The target is a DUF1090 domain-containing protein from Novacetimonas cocois.

Target sequence: MKIRAPFFCLAYLTITCSAIARAEDRFPDDVAVFVHDADICRYLSGEWDSSLPERRKDALTKEIGKKCGDIYERQKRIEEKYSKNQDVMMKLKSYDF

Starting nanobody (VHH), numbered sequentially along the chain: QVQLVESGGGLVQPGGSLRLSCAASRSIFGILFMGWYRQAPGKERESVASHLLGGATNYADSVKGRFTISRDNAKNTVYLQMNSLKPEDTAVYYCTTYNLKTREQSWGQGTQVTVSS

Here is the predicted structure of the unmutated complex.
Amino acid sequence: MKIRAPFFCLAYLTITCSAIARAEDRFPDDVAVFVHDADICRYLSGEWDSSLPERRKDALTKEIGKKCGDIYERQKRIEEKYSKNQDVMMKLKSYDF
Amino acid sequence: QVQLVESGGGLVQPGGSLRLSCAASRSIFGILFMGWYRQAPGKERESVASHLLGGATNYADSVKGRFTISRDNAKNTVYLQMNSLKPEDTAVYYCTTYNLKTREQSWGQGTQVTVSS
Repeated sequence: MKIRAPFFCLAYLTITCSAIARAEDRFPDDVAVFVHDADICRYLSGEWDSSLPERRKDALTKEIGKKCGDIYERQKRIEEKYSKNQDVMMKLKSYDF
Repeated sequence: QVQLVESGGGLVQPGGSLRLSCAASRSIFGILFMGWYRQAPGKERESVASHLLGGATNYADSVKGRFTISRDNAKNTVYLQMNSLKPEDTAVYYCTTYNLKTREQSWGQGTQVTVSS
């Protein structure tokens, strides 16, 4: 039997615990890639502050632009493709792009 | 560039609540940063609350747990819910946005909030 989900809780016994699959691990591959990138975009954007020194602000804005510049358009394409998949749609709506 | 209009300021007693609104003249999709700053007489302008691309929020320590930033994309509006107001919250409150694609920062003209007995 092939077990693809990671196991995380406990390994302090000789018997491995079942991994609890992460939500993105259960999605189609293209949705999982989007969720990964969306989480990165949310993380990077959370580092941005208008009061940062200009050099830091510019560098971070460039990185966010490179990673996230099309994130809203990607979200709409995934939503259109999976519009009948309620689990996917609920996950995508959790992002406020 | 985006035009920003703040509203909802006014006079309120300590412990009261106000909700500020910031209406944008264009869509607020793809905005990297939307935030509220305030400036009290004789003090420097300071960050109060911010909402960033993807939903992250940040708050000044002095307002954590009392203020909540939110947005309504259908109305192109960002809000600041201010609860448990204190006299030290008295200031002109400014809305600002930073657009990721255009790299423009825009500011509103400000709305006065006064907290006094």

Every structure and outcome here is a computational prediction, and none comes from an experiment.

## Mutant 1: I31F

In silico, I31F should leave affinity for the target about where it is. Position 31 lies in the binder's CDR1, and neither isoleucine nor the larger phenylalanine makes a lasting contact from there. The aromatic ring appears to have no surface within reach, and the starting design remains the parent sequence.

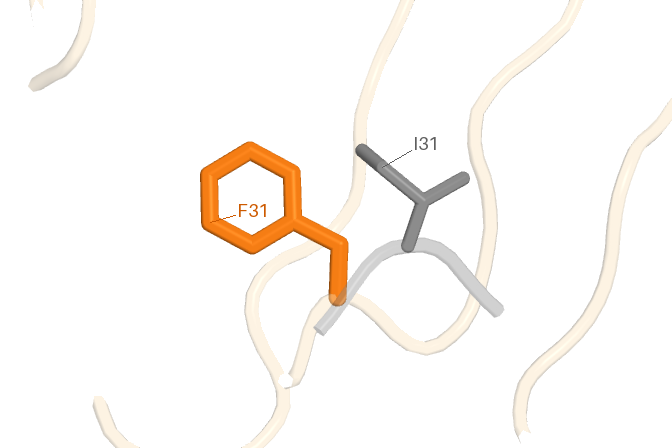
I31F in close-up, with the old side chain gray, the new one orange and no target residue (blue in other close-ups) near enough to be drawn. Dashes in these pictures mark polar contacts in a single prediction; the discussion ignores those that don't recur across predictions.

## Mutant 2: G54M

The G54M variant's predicted grip on the target is much tighter than before. In CDR2, glycine offers only a backbone hydrogen bond to the backbone of target D96. Methionine gives this up, settles among target A38, R42, I71, Y72 and Y95, and hydrogen-bonds through its backbone to R42 and Y72. Its long, flexible, nonpolar side chain probably fills a pocket that glycine leaves empty.

Neighboring contacts also change. Binder H51 trades a hydrogen bond to target D96 for contact with F97, binder L53 moves from target F97 to C41 and S45, and binder L52 leaves target W48. G54M enters the parent sequence.

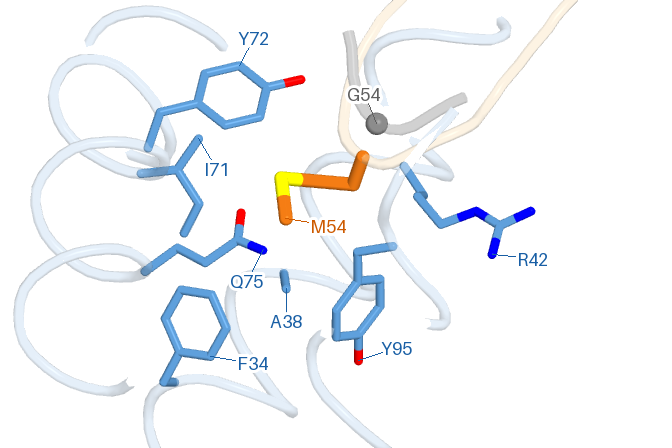
G54M with target F34, A38, R42, I71, Y72, Q75 and Y95.

## Mutant 3: A56P

Per the model, binding after A56P falls far below that of the parent sequence. The CDR2 alanine only grazes target R42, S45 and F97, yet the proline mutant has no reliable docked position. Such light contacts hardly explain the loss. More likely, proline's rigid ring distorts the loop that presents binder L53 and M54. A56 stays.

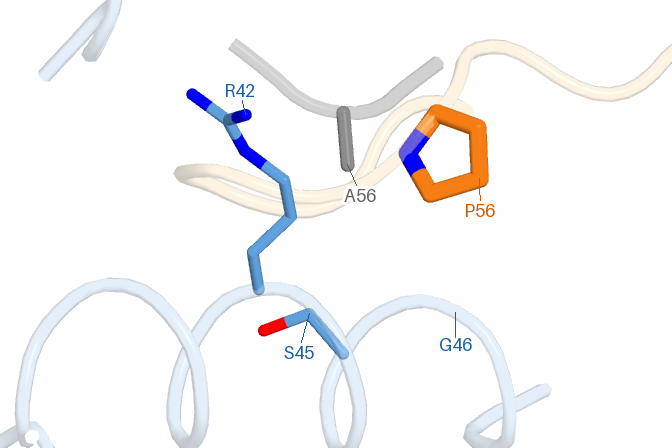
A56P with target R42, S45 and G46.

## Mutant 4: F33L

In silico, F33L should raise affinity for the target. Both side chains at this CDR1 position rest against target W48, so the differences lie elsewhere. Binder I31 now reaches target Y72, framework Y37 hydrogen-bonds to target D49, and binder L52 meets target G46. Binder L53 and T57 lose touch with target Y72 and F97, respectively. The smaller leucine may let the surfaces settle together while still covering the tryptophan. F33L is carried forward.

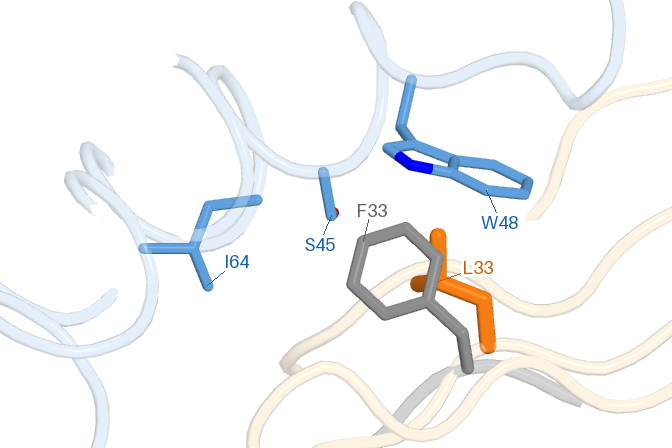
F33L with target S45, W48 and I64.

## Mutant 5: L33P

The L33P variant's modelled grip is much looser than before. Proline loses leucine's contact with target W48 and finds no replacement, while target Y72 passes from binder I31 to L53. Reducing the side chain evidently has a limit: phenylalanine and leucine both reach the tryptophan, whereas proline is probably too short and may also strain the backbone. The parent sequence keeps L33.

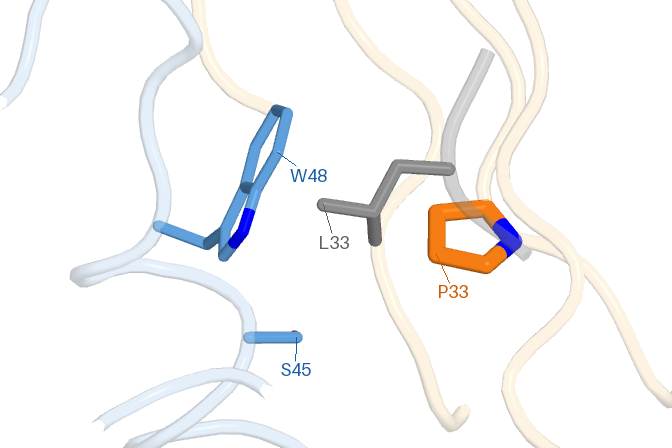
L33P with target S45 and W48.

## Mutant 6: L52M+G55W

After L52M+G55W, computed binding drops steeply relative to the parent sequence. In the parent's CDR2, L52 lies against target S45 and G46, and G55 makes a backbone-to-backbone hydrogen bond with target Y95. The double mutant cannot be placed on the target with confidence. Tryptophan may crowd a turn suited to glycine, but the effects of the two swaps cannot be separated. Neither is kept.

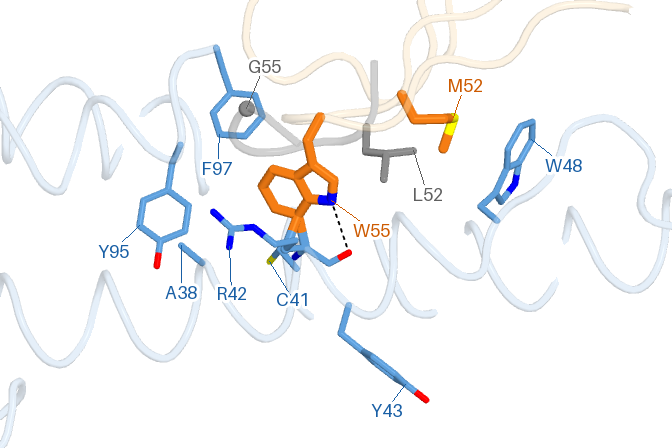
L52M+G55W with target A38, C41, R42, Y43, W48, Y95 and F97.

## Mutant 7: M54N

In silico, M54N should sharply lower affinity for the target. Binder M54 occupies the pocket lined by target A38, R42, I71, Y72 and Y95, and with asparagine there the model finds no convincing complex. The shorter, polar side chain presumably fills less of this largely nonpolar space and is costly to strip of water. M54 is retained.

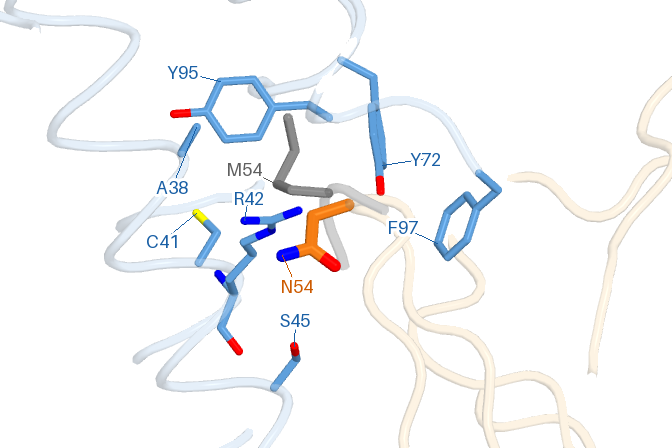
M54N laid onto the parent's pose, with target A38, C41, R42, S45, Y72, Y95 and F97.

## Mutant 8: R103G

The R103G variant is predicted to hold the target more loosely than the parent does. In CDR3, the arginine forms a salt bridge with target D58 and leans on T61, both on a helix. Glycine does neither, and the hydrogen bond from binder Y37 to target D49 also disappears. Arginine's reach and positive charge both seem useful here, and the swap is dropped.

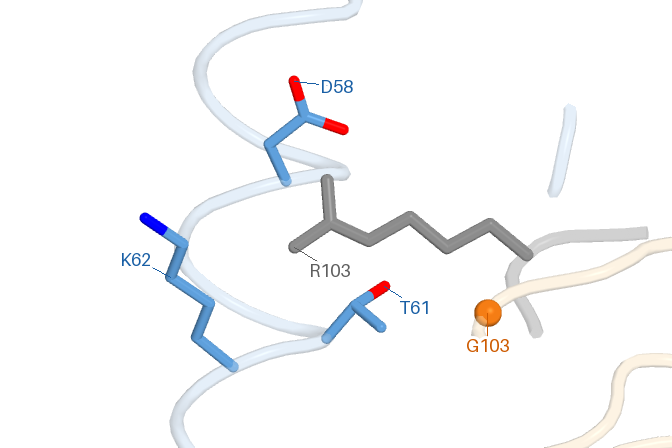
R103G with target D58, T61 and K62.

## Mutant 9: R103E

Per the model, binding after R103E moves far downward. Like glycine, glutamate loses the salt bridge to target D58 and the contact with T61. It also brings a negative charge near that aspartate, and repulsion could explain why reversing the charge costs more than removing the side chain. R103 remains in the parent sequence.

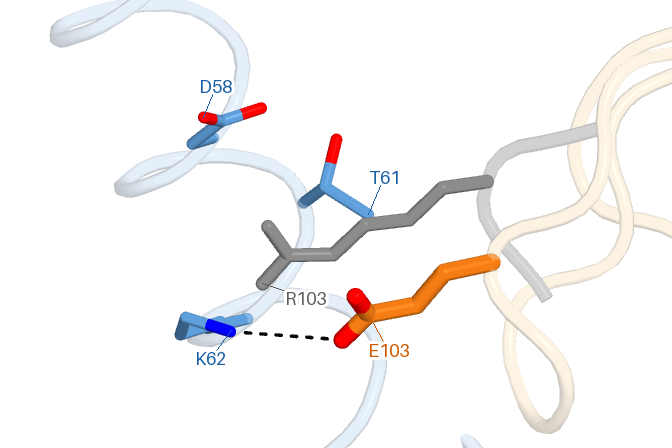
R103E with target D58, T61 and K62.

## Mutant 10: Q105E

In silico, Q105E should strengthen binding. The CDR3 glutamine only brushes target W48 and S50. Glutamate, nearly the same shape but charged, hydrogen-bonds to S50 and forms a salt bridge with target K57. These gains appear to outweigh the loss of binder Y37's hydrogen bond to S50. Set beside R103E, the result suggests that the value of a charge depends on its immediate partner. Q105E joins the parent sequence.

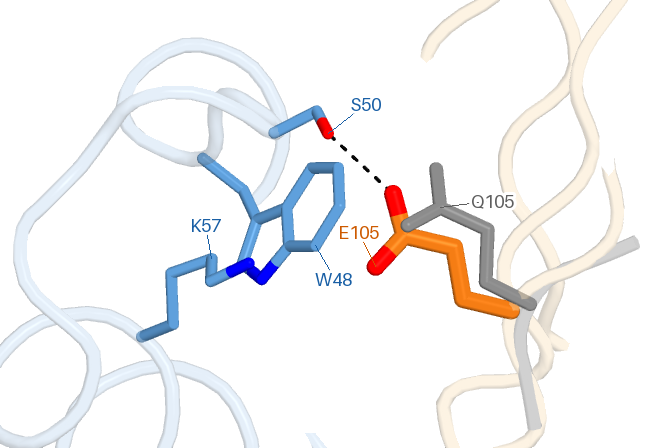
Q105E with target W48, S50 and K57.

## Mutant 11: Y98P

The Y98P variant's computed hold on the target is far weaker than before. This CDR3 tyrosine lies against target W48 and T61 and also hydrogen-bonds to T61. With proline, the binder has no dependable placement. The swap removes the aromatic ring and the hydroxyl while constraining the backbone, and any of these could contribute. Y98 stays.

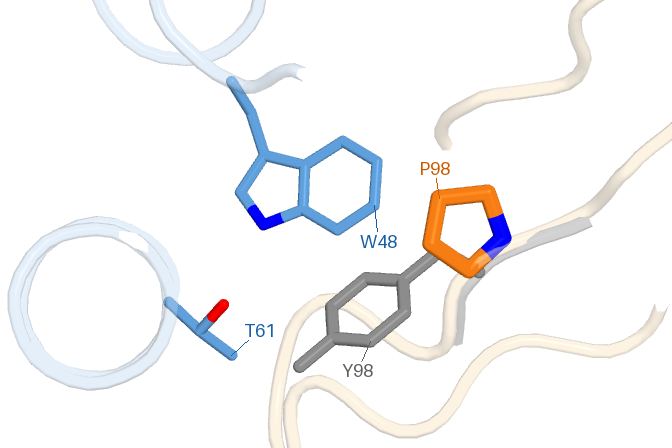
Y98P laid onto the parent's pose, with target W48 and T61.

## Mutant 12: L52E

Modelled binding after L52E moves downward from the parent's level. Glutamate touches target S45 and G46 just as leucine does in CDR2, so the contacts do not explain the decline. One possibility is that a carboxylate is partly buried against this uncharged stretch of helix without forming a salt bridge. The parent sequence keeps L52.

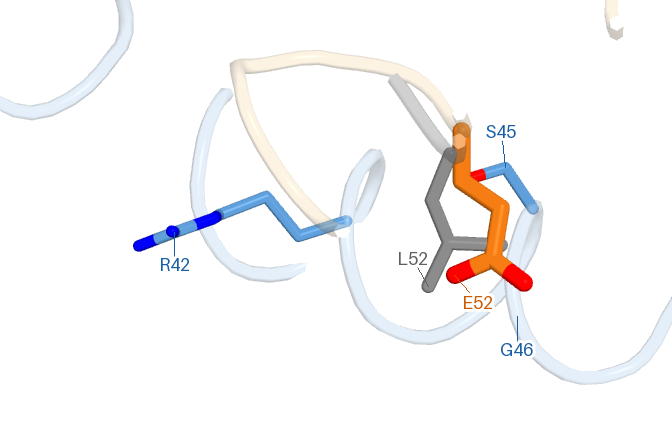
L52E with target R42, S45 and G46.

## Mutant 13: G30K+I31F

In silico, G30K+I31F should raise affinity for the target. In CDR1, G30 only skims target Y72, whereas lysine lies against both Y72 and F97, probably using its long hydrocarbon stem. F31 keeps isoleucine's contacts with target G69 and Y72 and adds C68. Binder L53 regains target Y72, while binder F29 loses it. Also lost are binder G55's backbone bond to target Y95 and binder L100's contact with target T61.

I31F alone made no predicted difference in the starting design, but position 31 did not then engage the target, so that result cannot assign the gain to G30K. Both swaps are carried forward.

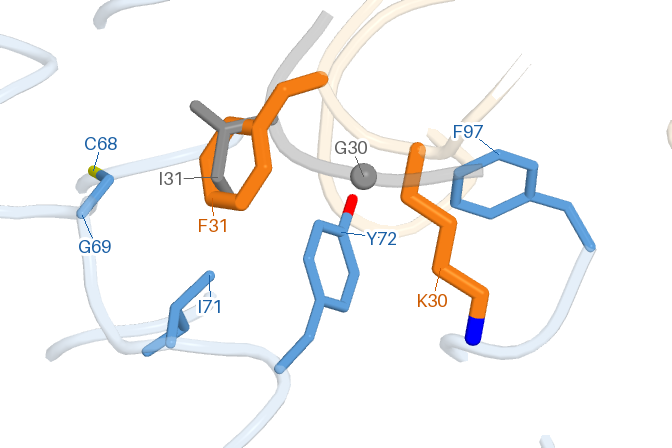
G30K+I31F with target C68, G69, I71, Y72 and F97.

## Mutant 14: L53I

The L53I variant's predicted grip is looser than before. At this CDR2 position, isoleucine preserves leucine's contacts with target C41, S45 and C68 and the backbone hydrogen bond to S45, but it misses Y72. Binder G55 recovers its backbone bond to target Y95, apparently without making up the difference. Isoleucine branches closer to the backbone, so shape seems to matter even at equal size. L53 is retained.

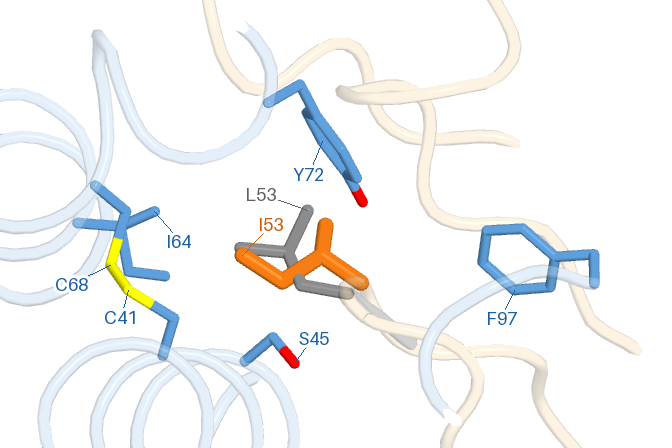
L53I with target C41, S45, I64, C68, Y72 and F97.

## Mutant 15: L53K

Per the model, L53K sends binding far below the parent's level. Binder L53 nestles among target C41, S45, C68 and Y72, and the lysine mutant yields no trustworthy binding arrangement. A charged amine is probably hard to accommodate on this uncharged patch, where even isoleucine is a poorer fit. The swap is discarded.

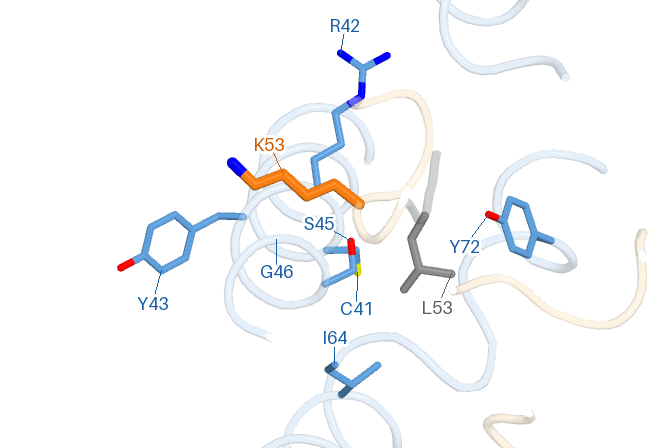
L53K laid onto the parent's pose, with target C41, R42, Y43, S45, G46, I64 and Y72.

## Mutant 16: G55Q

In silico, G55Q should greatly reduce affinity for the target. The CDR2 glycine has only glancing contact with target R42, Y95 and F97. Glutamine presses against Y95 and D96 and hydrogen-bonds to the D96 backbone. In CDR1, however, binder K30 loses target F97 and binder F31 loses target C68.

The new local contacts may come at the price of shifting the binder or straining a turn that needs glycine. That reading also fits the earlier double mutant containing G55W. G55 stays.

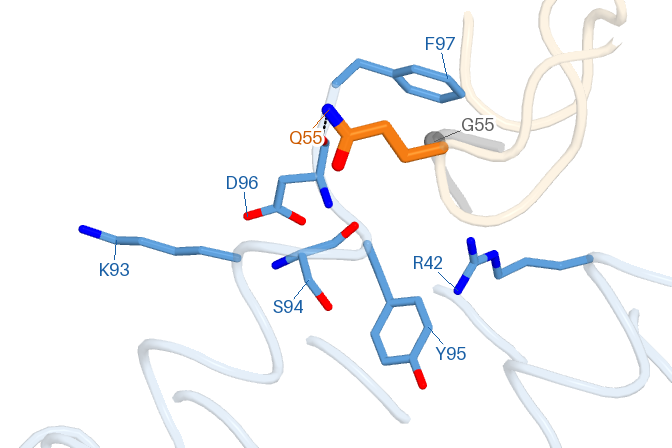
G55Q with target R42, K93, S94, Y95, D96 and F97.

## Mutant 17: M54G

The M54G variant's modelled grip is much looser than the parent's. Restoring glycine brings back the backbone bond to target D96 but gives up methionine's pocket and its backbone bonds to target R42 and Y72. Binder F31 and L53 both lose target Y72, and binder H51 loses target F97. Methionine thus appears to steady the surrounding interface as well as fill its own site, and it is kept.

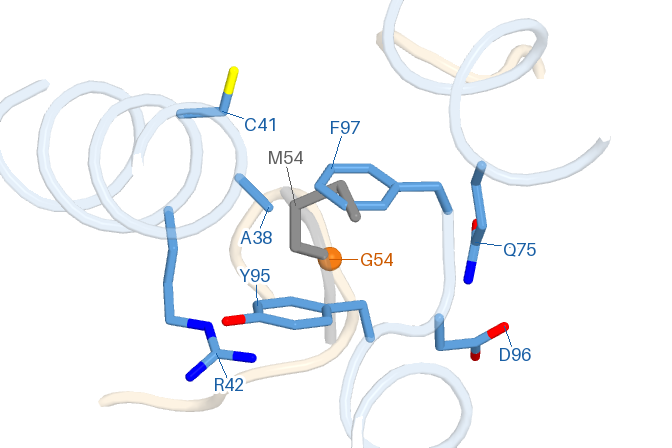
M54G with target A38, C41, R42, Q75, Y95, D96 and F97.

## Mutant 18: Y98K

Computed binding after Y98K moves steeply downward. Lysine still touches target W48 from CDR3, but it loses tyrosine's contact and hydrogen bond with T61. Further away, binder K30, F31 and Y37 disengage from target F97, Y72 and D49, respectively. A slender, flexible chain seems unable to brace the interface as the flat ring does. The parent sequence is unchanged.

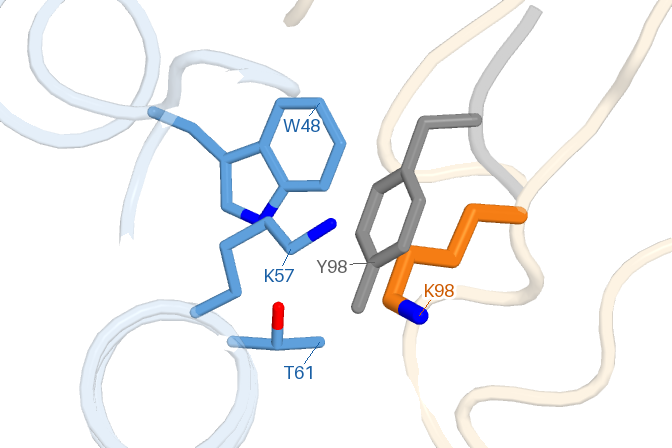
Y98K with target W48, K57 and T61.

## Mutant 19: Y98Q

In silico, Y98Q should substantially weaken binding. Glutamine makes only faint contact with target W48 and none with T61. Binder K30 loses target F97 and binder E105 loses its hydrogen bond to target S50, although binder G55 regains its backbone bond to target Y95. Since neutral glutamine fares poorly alongside lysine and proline, the missing tyrosine is a likelier common cause than charge or backbone strain. Y98 is retained.

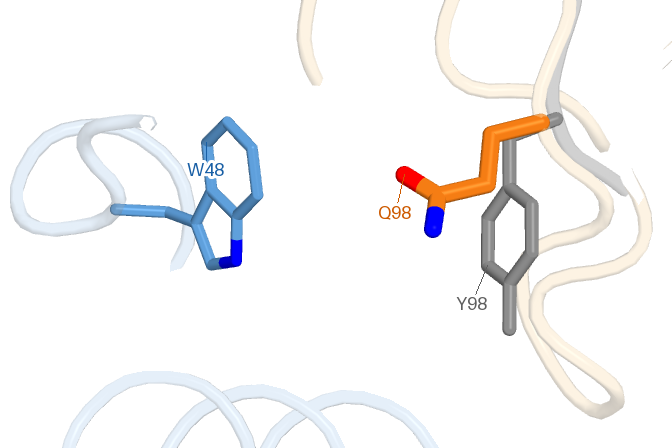
Y98Q with target W48, the parent binder laid onto the mutant's pose.

## What the predictions favor

The best design carries G30K+I31F+F33L+G54M+Q105E. It has a confidently modelled interface and is predicted to bind far better than the starting nanobody.

Final sequence: QVQLVESGGGLVQPGGSLRLSCAASRSIFKFLLMGWYRQAPGKERESVASHLLMGATNYADSVKGRFTISRDNAKNTVYLQMNSLKPEDTAVYYCTTYNLKTREESWGQGTQVTVSS

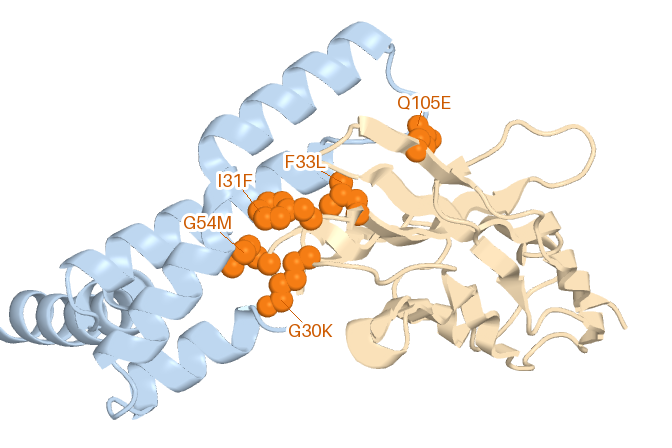
The whole final complex, with the target pale blue, the binder pale orange and the side chains that differ from the start as orange spheres.

The predictions favor a nonpolar CDR2 set against the target's helices. Binder position 54 gives the largest gain, with a long, flexible methionine among target A38, R42, I71, Y72 and Y95. Position 53 is best served by leucine, which spans target C41, S45, C68 and Y72, and position 52 by leucine against target S45 and G46. In CDR1, K30 and F31 are favored as a pair around target Y72.

Target W48 is the other center of the interface. It prefers a medium-sized hydrophobic residue at binder position 33 and tyrosine at 98, which also hydrogen-bonds to target T61. Nearby, framework Y37 hydrogen-bonds to target D49 and the S50 backbone, and an acidic residue at 105 pairs with target K57 and S50. Arginine is favored at 103, although the final model shows it against target T61 without the earlier salt bridge to D58.

The swaps to avoid, by these predictions, are proline at binder positions 33, 56 or 98, glutamate at 52 or 103, glycine at 103, isoleucine or lysine at 53, a small or polar residue at 54, and a flexible polar replacement for Y98. Position 55 is best left as glycine, even where a larger side chain would add contacts of its own.